# Mutating a minibinder against a fibronectin type-III domain

A tryptophan stands out on one strand of the target, a fibronectin type-III domain-containing protein from Gammaproteobacteria. Its ring offers both a broad nonpolar face and a hydrogen-bond donor.

Target sequence: MEGPPLLSIIAGTTYGFDVSWTTGDDSNPYVKLFGCTAVFVIRSINGEVLVRGTTESGHITIIEHQQQSDALDIKVTHDQTQDHQPRAWENASYEVRVTFPSGDPYSILRGPAVLIKGAVDD

Starting minibinder, 80 residues: SNVWRPASPENLRAQRAEELVRETAVELGLGDSVRKIVKLEDDDGGVAVYTKIPVPDGITVIVVYIDEHGNLDILVMREH

Here is the predicted structure of the unmutated complex.
């Protein structure tokens, strides 16, 4: 599935983003994530997992707010990409999925991902 | 753009999603910083519309999804 923005990750660096999610539910304008779990995955075109982070692994932190939507803070640590080659990420894609305490999973963000070799000698 | 079909539903969804991207940017104090808005359509008539806004400490991305049933998701991403 084609998605919104491309994630560009420099191999062997710390990469991070947070994402907040608002639905069109008129009765409940702010999404609350208390008790949820989340998974961030980058996969190759062949289905191989290139990066995986979860709330349980500590790579995803739920940030609770008052009077605005909660957010996921997602971190890709340097060790998860340091030995990767850009070619292995050809046509790679990512997904963020949230599972509510009811067990209902939602795919909230999807898109392409690329790995960039940095200019620093590492 | 055809004689026997009504106005494209995905064009209407894309227009609404763009309005929401701009409104969200205004709410974040970034309304004047919106430059390029990208619009993508899937095979089922859903749309994804987004913009990337450079900010002092990174990039803020606003994404709006509207599916073929009209279900709406607004995502604000902040790379850092």
């Amino acid at each position: 599935m084609e998605g919104p923005p491309l994630l560009s990750i420099i191999a062997g660096t710390t990469y991070g983003f947070d994402v907040s999610w608002t639905t069109g539910d008129d009765s409940n304008p702010y999404v609350k994530l208390f008790g949820c779990t989340a998974v961030f995955v980058i996969r190759s075109i062949n289905g191989e997992v290139l990066v995986r982070g979860t709330t349980e692994s500590g790579h995803i932190t739920i940030i609770e707010h008052q009077q605005q939507s909660d957010a996921l803070d997602i971190k890709v640590t340097h060790d998860q990409t340091q030995d990767h080659q850009p070619r292995a990420w050809e046509n790679a894609s990512y997904e963020v999925r949230v599972t509510f305490p009811s067990g209902d999973p939602y795919s909230i963000l999807r898109g392409p991902a690329v790995l960039i070799k940095g200019a620093v000698d590492d | 753009s055809n004689v026997w079909r009504p106005a494209s539903p995905e064009n209407l969804r894309a227009q609404r999603a763009e309005e929401l991207v701009r409104e969200t940017a205004v709410e974040l104090g970034l309304g004047d910083s919106v430059r390029k808005i990208v619009k993508l359509e899937d095979d089922d008539g859903g749309v994804a519309v987004y913009t990337k806004i450079p900010v002092p400490d990174g990039i803020t991305v606003i994404v709006v999804y509207i599916d073929e049933h009209g279900n709406l998701d607004i995502l604000v991403m902040r790379e850092h």

That tryptophan is W21. The binder's fourth strand, residues 72 to 80, pairs backbone to backbone with the target from G16 to G24, while its other strands lie against the loop around target P4 and P5. All structures and outcomes here are a model's predictions, plausible but untested by experiment. Each step mutates the working design, meaning the best variant so far.

1. Does L75→N push the binder's affinity up or down? Down, by prediction. In the fourth strand, leucine rests against target V19, W21 and I108. Asparagine keeps V19, reaches L109 and hydrogen-bonds to the I108 backbone, but leaves W21. The new bond probably cannot repay the cost of putting an amide in a greasy patch.

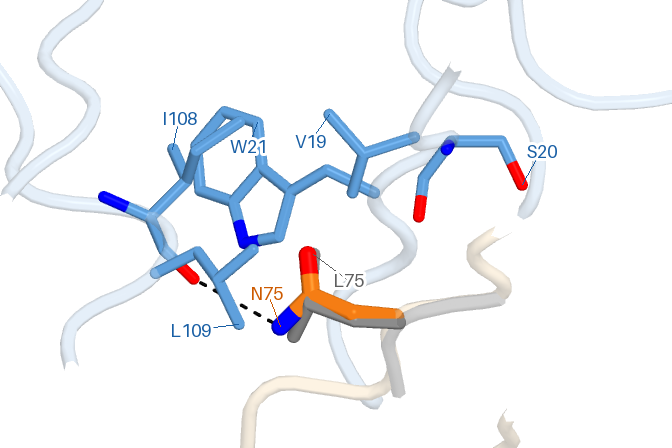
L75→N, with the old side chain gray, the new one orange, and target V19, W21, I108 and L109 blue. Each close-up shows one of several predicted models, with close polar atoms joined by dashes; some don't hold up in repeat predictions, and the text doesn't count them.

2. Tighter or looser binding after M77→N? Much looser, the model predicts. Methionine extends from the fourth strand to target P5, L7 and F17. With asparagine, the binder cannot be placed reliably, so its new contacts are unknown. A short polar side chain presumably suits these nonpolar neighbours poorly.

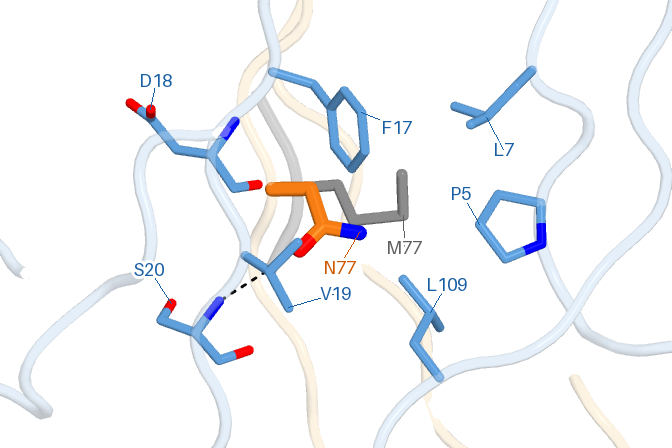
M77→N beside target P5, L7, F17 and V19.

3. Is it fair to say that the V76→Y variant outperforms the working design? No, it is predicted to underperform. Both residues form a backbone hydrogen bond with target S20. Elsewhere, binder K52 gains a bond to the target, but binder D73 loses target W21 and binder L75 trades target I108 for L109. The bulky ring may shift how the strand sits.

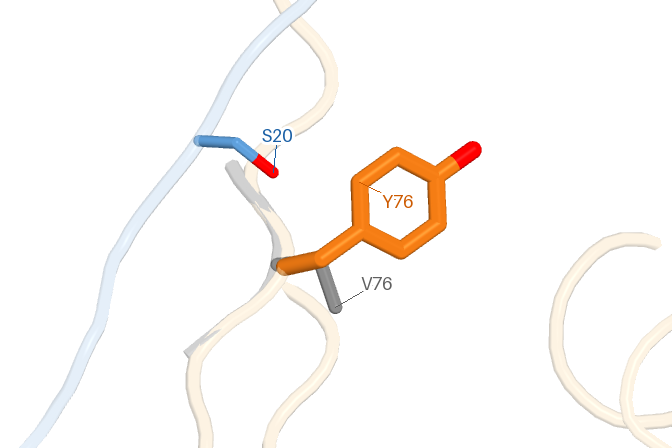
V76→Y beside target S20.

4. Would the L75→F variant bind better or worse than the working design? Better; predicted binding improves, and F75 is carried forward. Phenylalanine keeps leucine's contacts with target V19, W21 and I108 and adds L109. The larger nonpolar side chain appears to fill this patch more completely.

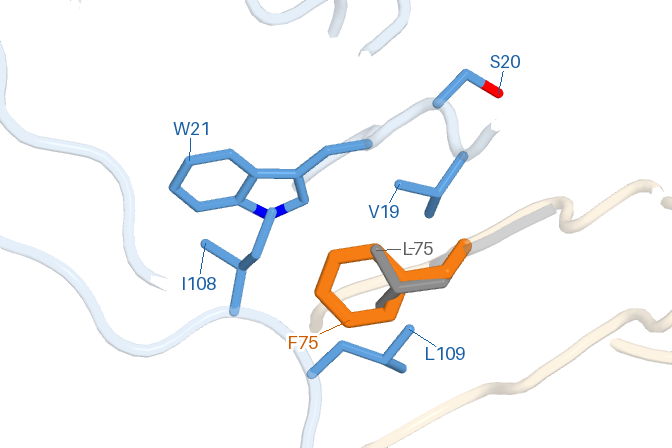
L75→F among target V19, W21, I108 and L109.

5. Do W4→F and M77→S together favour or disfavour binding? They strongly disfavour it in the model. Binder loop residue 4 loses its contact with target G3. Where methionine lies against target L7 and F17, serine only grazes F17, D18 and V19, and binder R78 loses its salt bridge. Lost nonpolar bulk at 77 would agree with step 2, though neither mutation is tested alone.

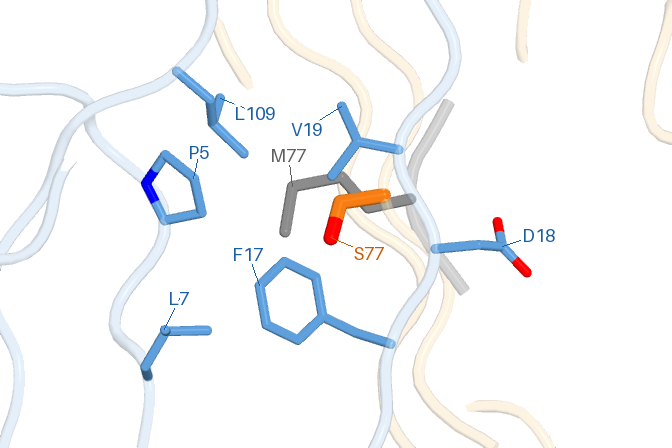
M77→S near target L7, F17, D18 and V19.

6. Does F75→Y move affinity up or down? Down, as computed. The added hydroxyl bonds to the backbone of target I108, but contact with target L109 disappears, as does the hydrogen bond from binder D73 to target W21. As with asparagine, a polar group seems a poor bargain here.

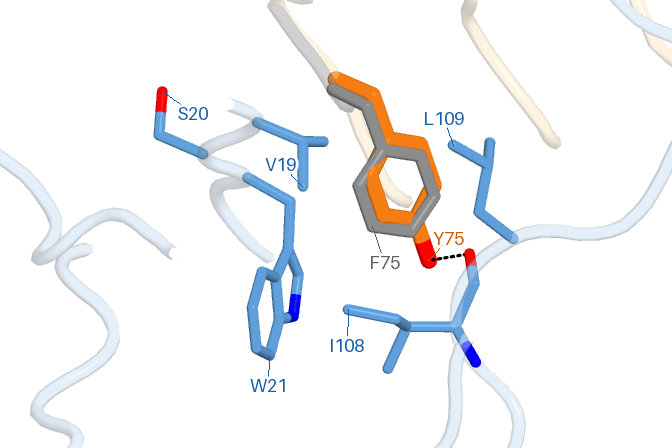
F75→Y among target V19, W21, I108 and L109.

7. Tighter or looser after F75→W? Far looser, by prediction. Tryptophan still meets target V19, W21 and I108 but misses L109, and binder D73 again loses its hydrogen bond. The double ring is probably too large to settle where phenylalanine does.

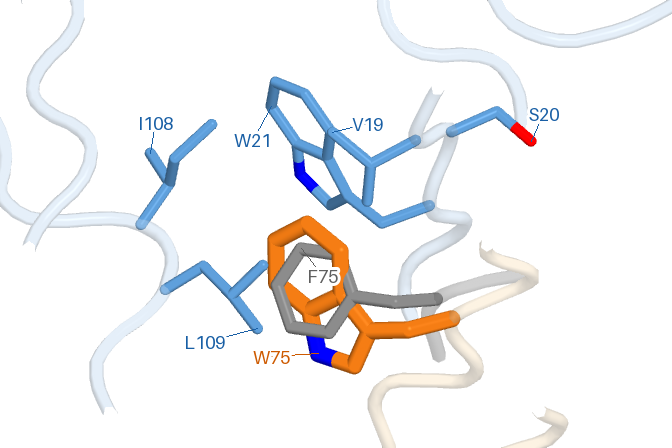
F75→W among target V19, W21, I108 and L109.

8. Does the R78→E variant outperform the working design? No, its predicted binding is weaker. The backbone bond to target D18 survives, but arginine's packing and salt bridge with that aspartate are gone. Two neighbouring negative charges likely repel, and new hydrogen bonds from binder H80 do not make up the loss.

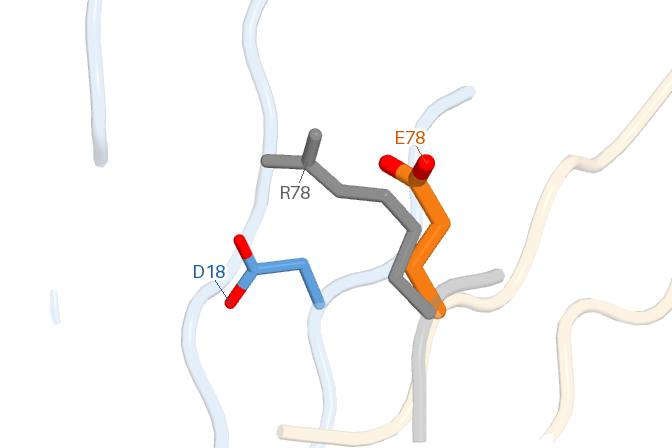
R78→E beside target D18.

9. Would a variant with Y50→V and F75→W bind better or worse? Far worse, the model says. On the second strand, residue 50 exchanges target P4 for G3. At 75, tryptophan holds only target W21 and I108, giving up V19 and L109. Since F75→W alone causes a large drop, the effect of Y50→V remains unclear.

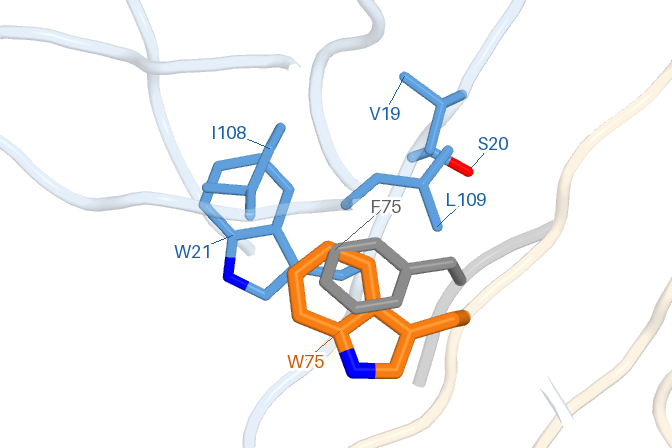
F75→W with target V19, S20, W21, I108 and L109.

10. Do P6→L and F75→L favour or disfavour binding? They are predicted to disfavour it heavily. Restoring leucine at 75 undoes step 4 and gives up target L109. Binder loop residue 6 has no lasting target contact before or after, so the contacts do not explain any share it has in the drop.

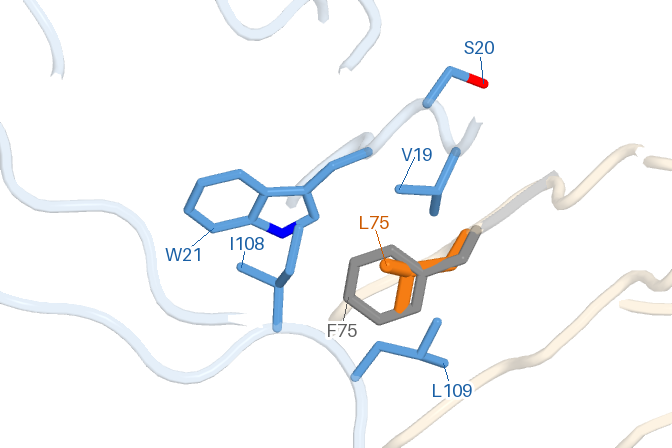
F75→L among target V19, W21, I108 and L109.

11. Do I74→H and E79→D push affinity up or down? Sharply down, in the model. Histidine keeps the backbone bond to target T22 and adds hydrogen bonds to T22 and T23, while the shorter acid at 79 loses its bond to target Y15. Binder L72 also parts from target G24, and binder D73 loses its hydrogen bond. Both ends of the strand seem to loosen, but the blame cannot be divided.

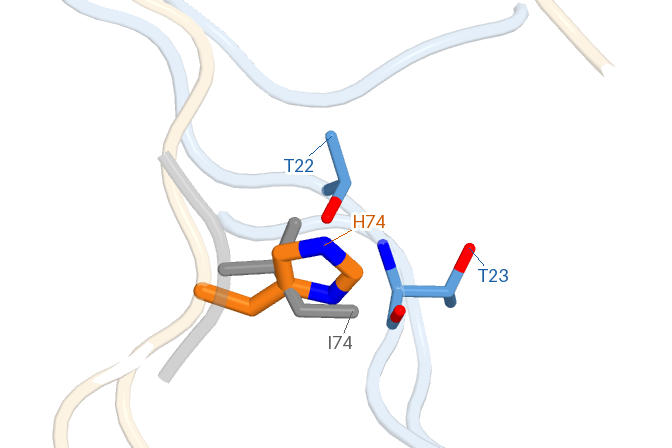
I74→H beside target T22 and T23.

12. Tighter or looser after D73→M? Looser, by prediction. Methionine still touches target W21 but lacks aspartate's hydrogen bond to it, and farther along the strand binder R78 loses its salt bridge. This side of the tryptophan appears to prefer a good acceptor for its ring NH.

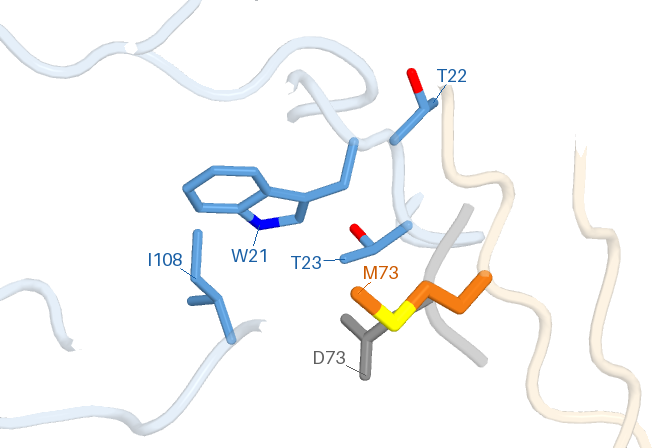
D73→M near target W21, T22, T23 and I108.

13. Does the variant with G46→A and H80→R outperform the working design? No, it is expected to bind less well. Arginine keeps the backbone bond to target G16 but loses histidine's packing against G16 and F17, and binder L72 loses its backbone bond. A compact ring may fit the strand's end better. Residue 46, on the second strand, makes no steady target contact either way, though it could act indirectly.

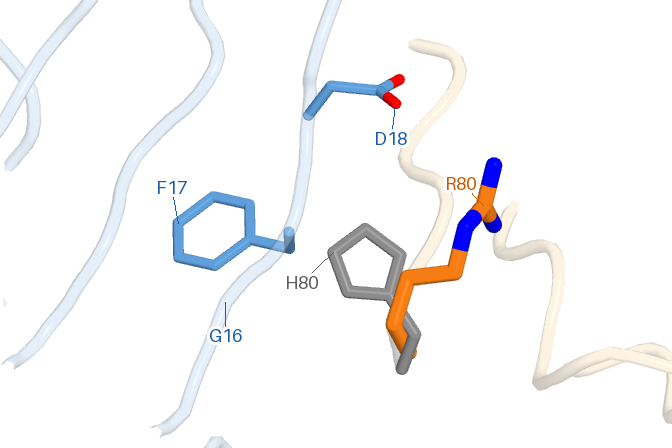
H80→R beside target G16, F17 and D18.

14. Would a variant with V61→T and L72→I bind better or worse? Better; computed binding improves, and both mutations are kept. Third-strand residue 61 still touches target P5, and residue 72 keeps its backbone bond and packing with target G24. Binder I74 now also leans on target T22. Isoleucine's preference for strands might steady this end, but neither mutation can be credited separately.

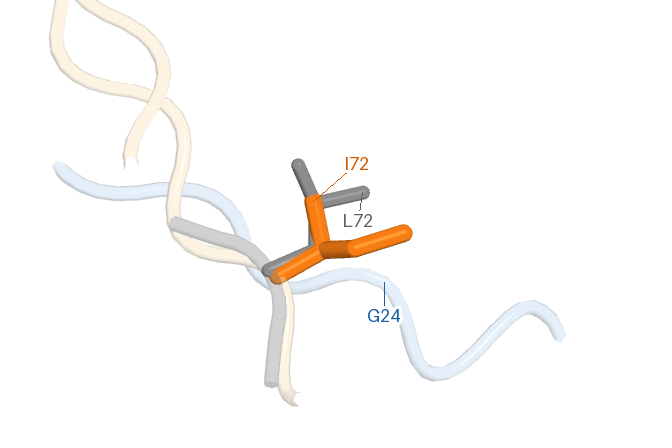
L72→I beside target G24.

15. Do I74→W and R78→E favour or disfavour binding? They strongly disfavour it, by prediction. Beforehand, isoleucine rests on target T22 and arginine pairs with target D18; afterwards, the model finds no dependable arrangement. The charge reversal alone costs less in step 8, so the bulky tryptophan may add to the damage.

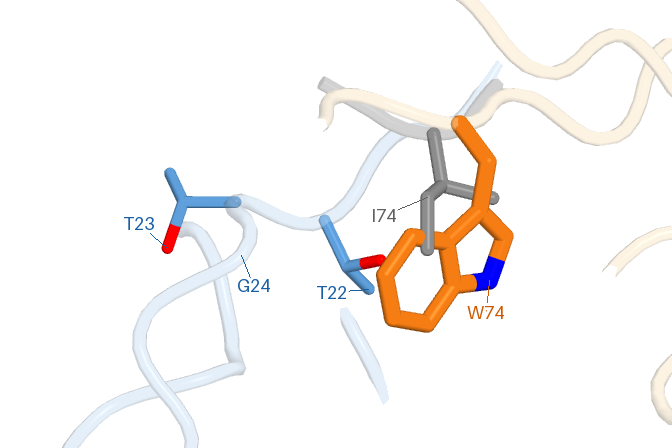
I74→W near target T22, T23 and G24.

16. Do A48→M and M77→I send affinity up or down? Up, as modelled, and both are carried forward. On the second strand, methionine reaches target P4, where alanine has no steady contact. Isoleucine at 77 keeps target F17 and exchanges L7 for V19 and L109. Binder K36 gains a salt bridge with target E2, while binder T61 and Y65 lose their proline contacts. Improved nonpolar packing at either mutated position could explain the gain.

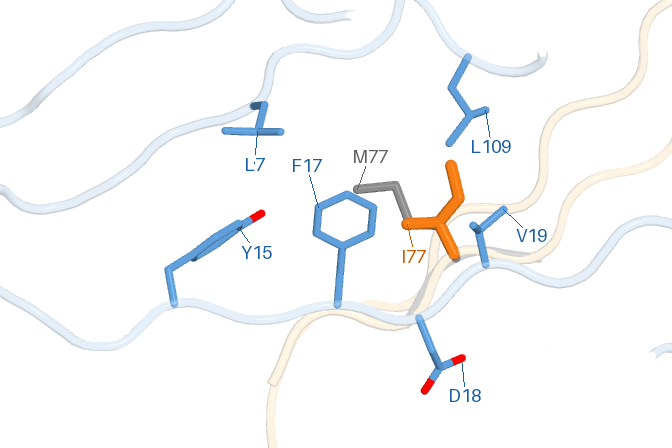
M77→I among target L7, F17, V19 and L109.

The best design overall carries A48→M, V61→T, L72→I, L75→F and M77→I. It is predicted to bind far better than the start, and its interface is modelled with confidence.

Final sequence: SNVWRPASPENLRAQRAEELVRETAVELGLGDSVRKIVKLEDDDGGVMVYTKIPVPDGITTIVVYIDEHGNIDIFVIREH

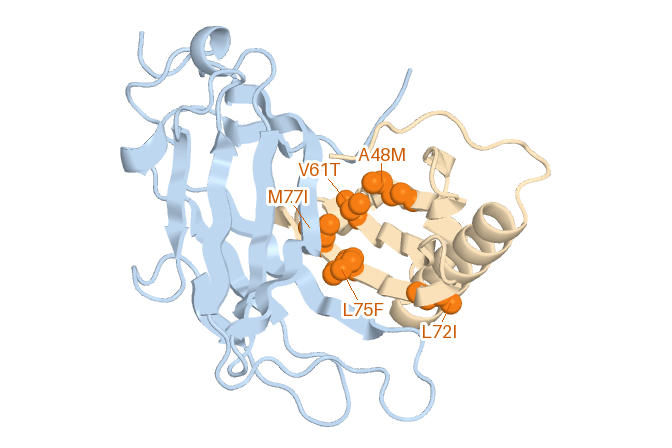
The final complex, with the target pale blue, the binder pale orange and the side chains that differ from the start as orange spheres.

The predictions favour a binder strand paired along target G16 to G24, with nonpolar side chains at 75 and 77 covering target F17, V19, W21, I108 and L109. Phenylalanine fares best of those tried at 75, and methionine or isoleucine suits 77. Around this core, they favour aspartate at 73 for target W21 and arginine at 78 for target D18.

Evidence from paired mutations is less certain, but it supports isoleucine at 72 and 74, glutamate at 79 for target Y15, histidine at 80, and methionine at 48 for target P4. The predictions argue against polar groups at 75 or 77, tryptophan at 75, tyrosine at 76 and a negative charge at 78, even when the mutation brings a new hydrogen bond.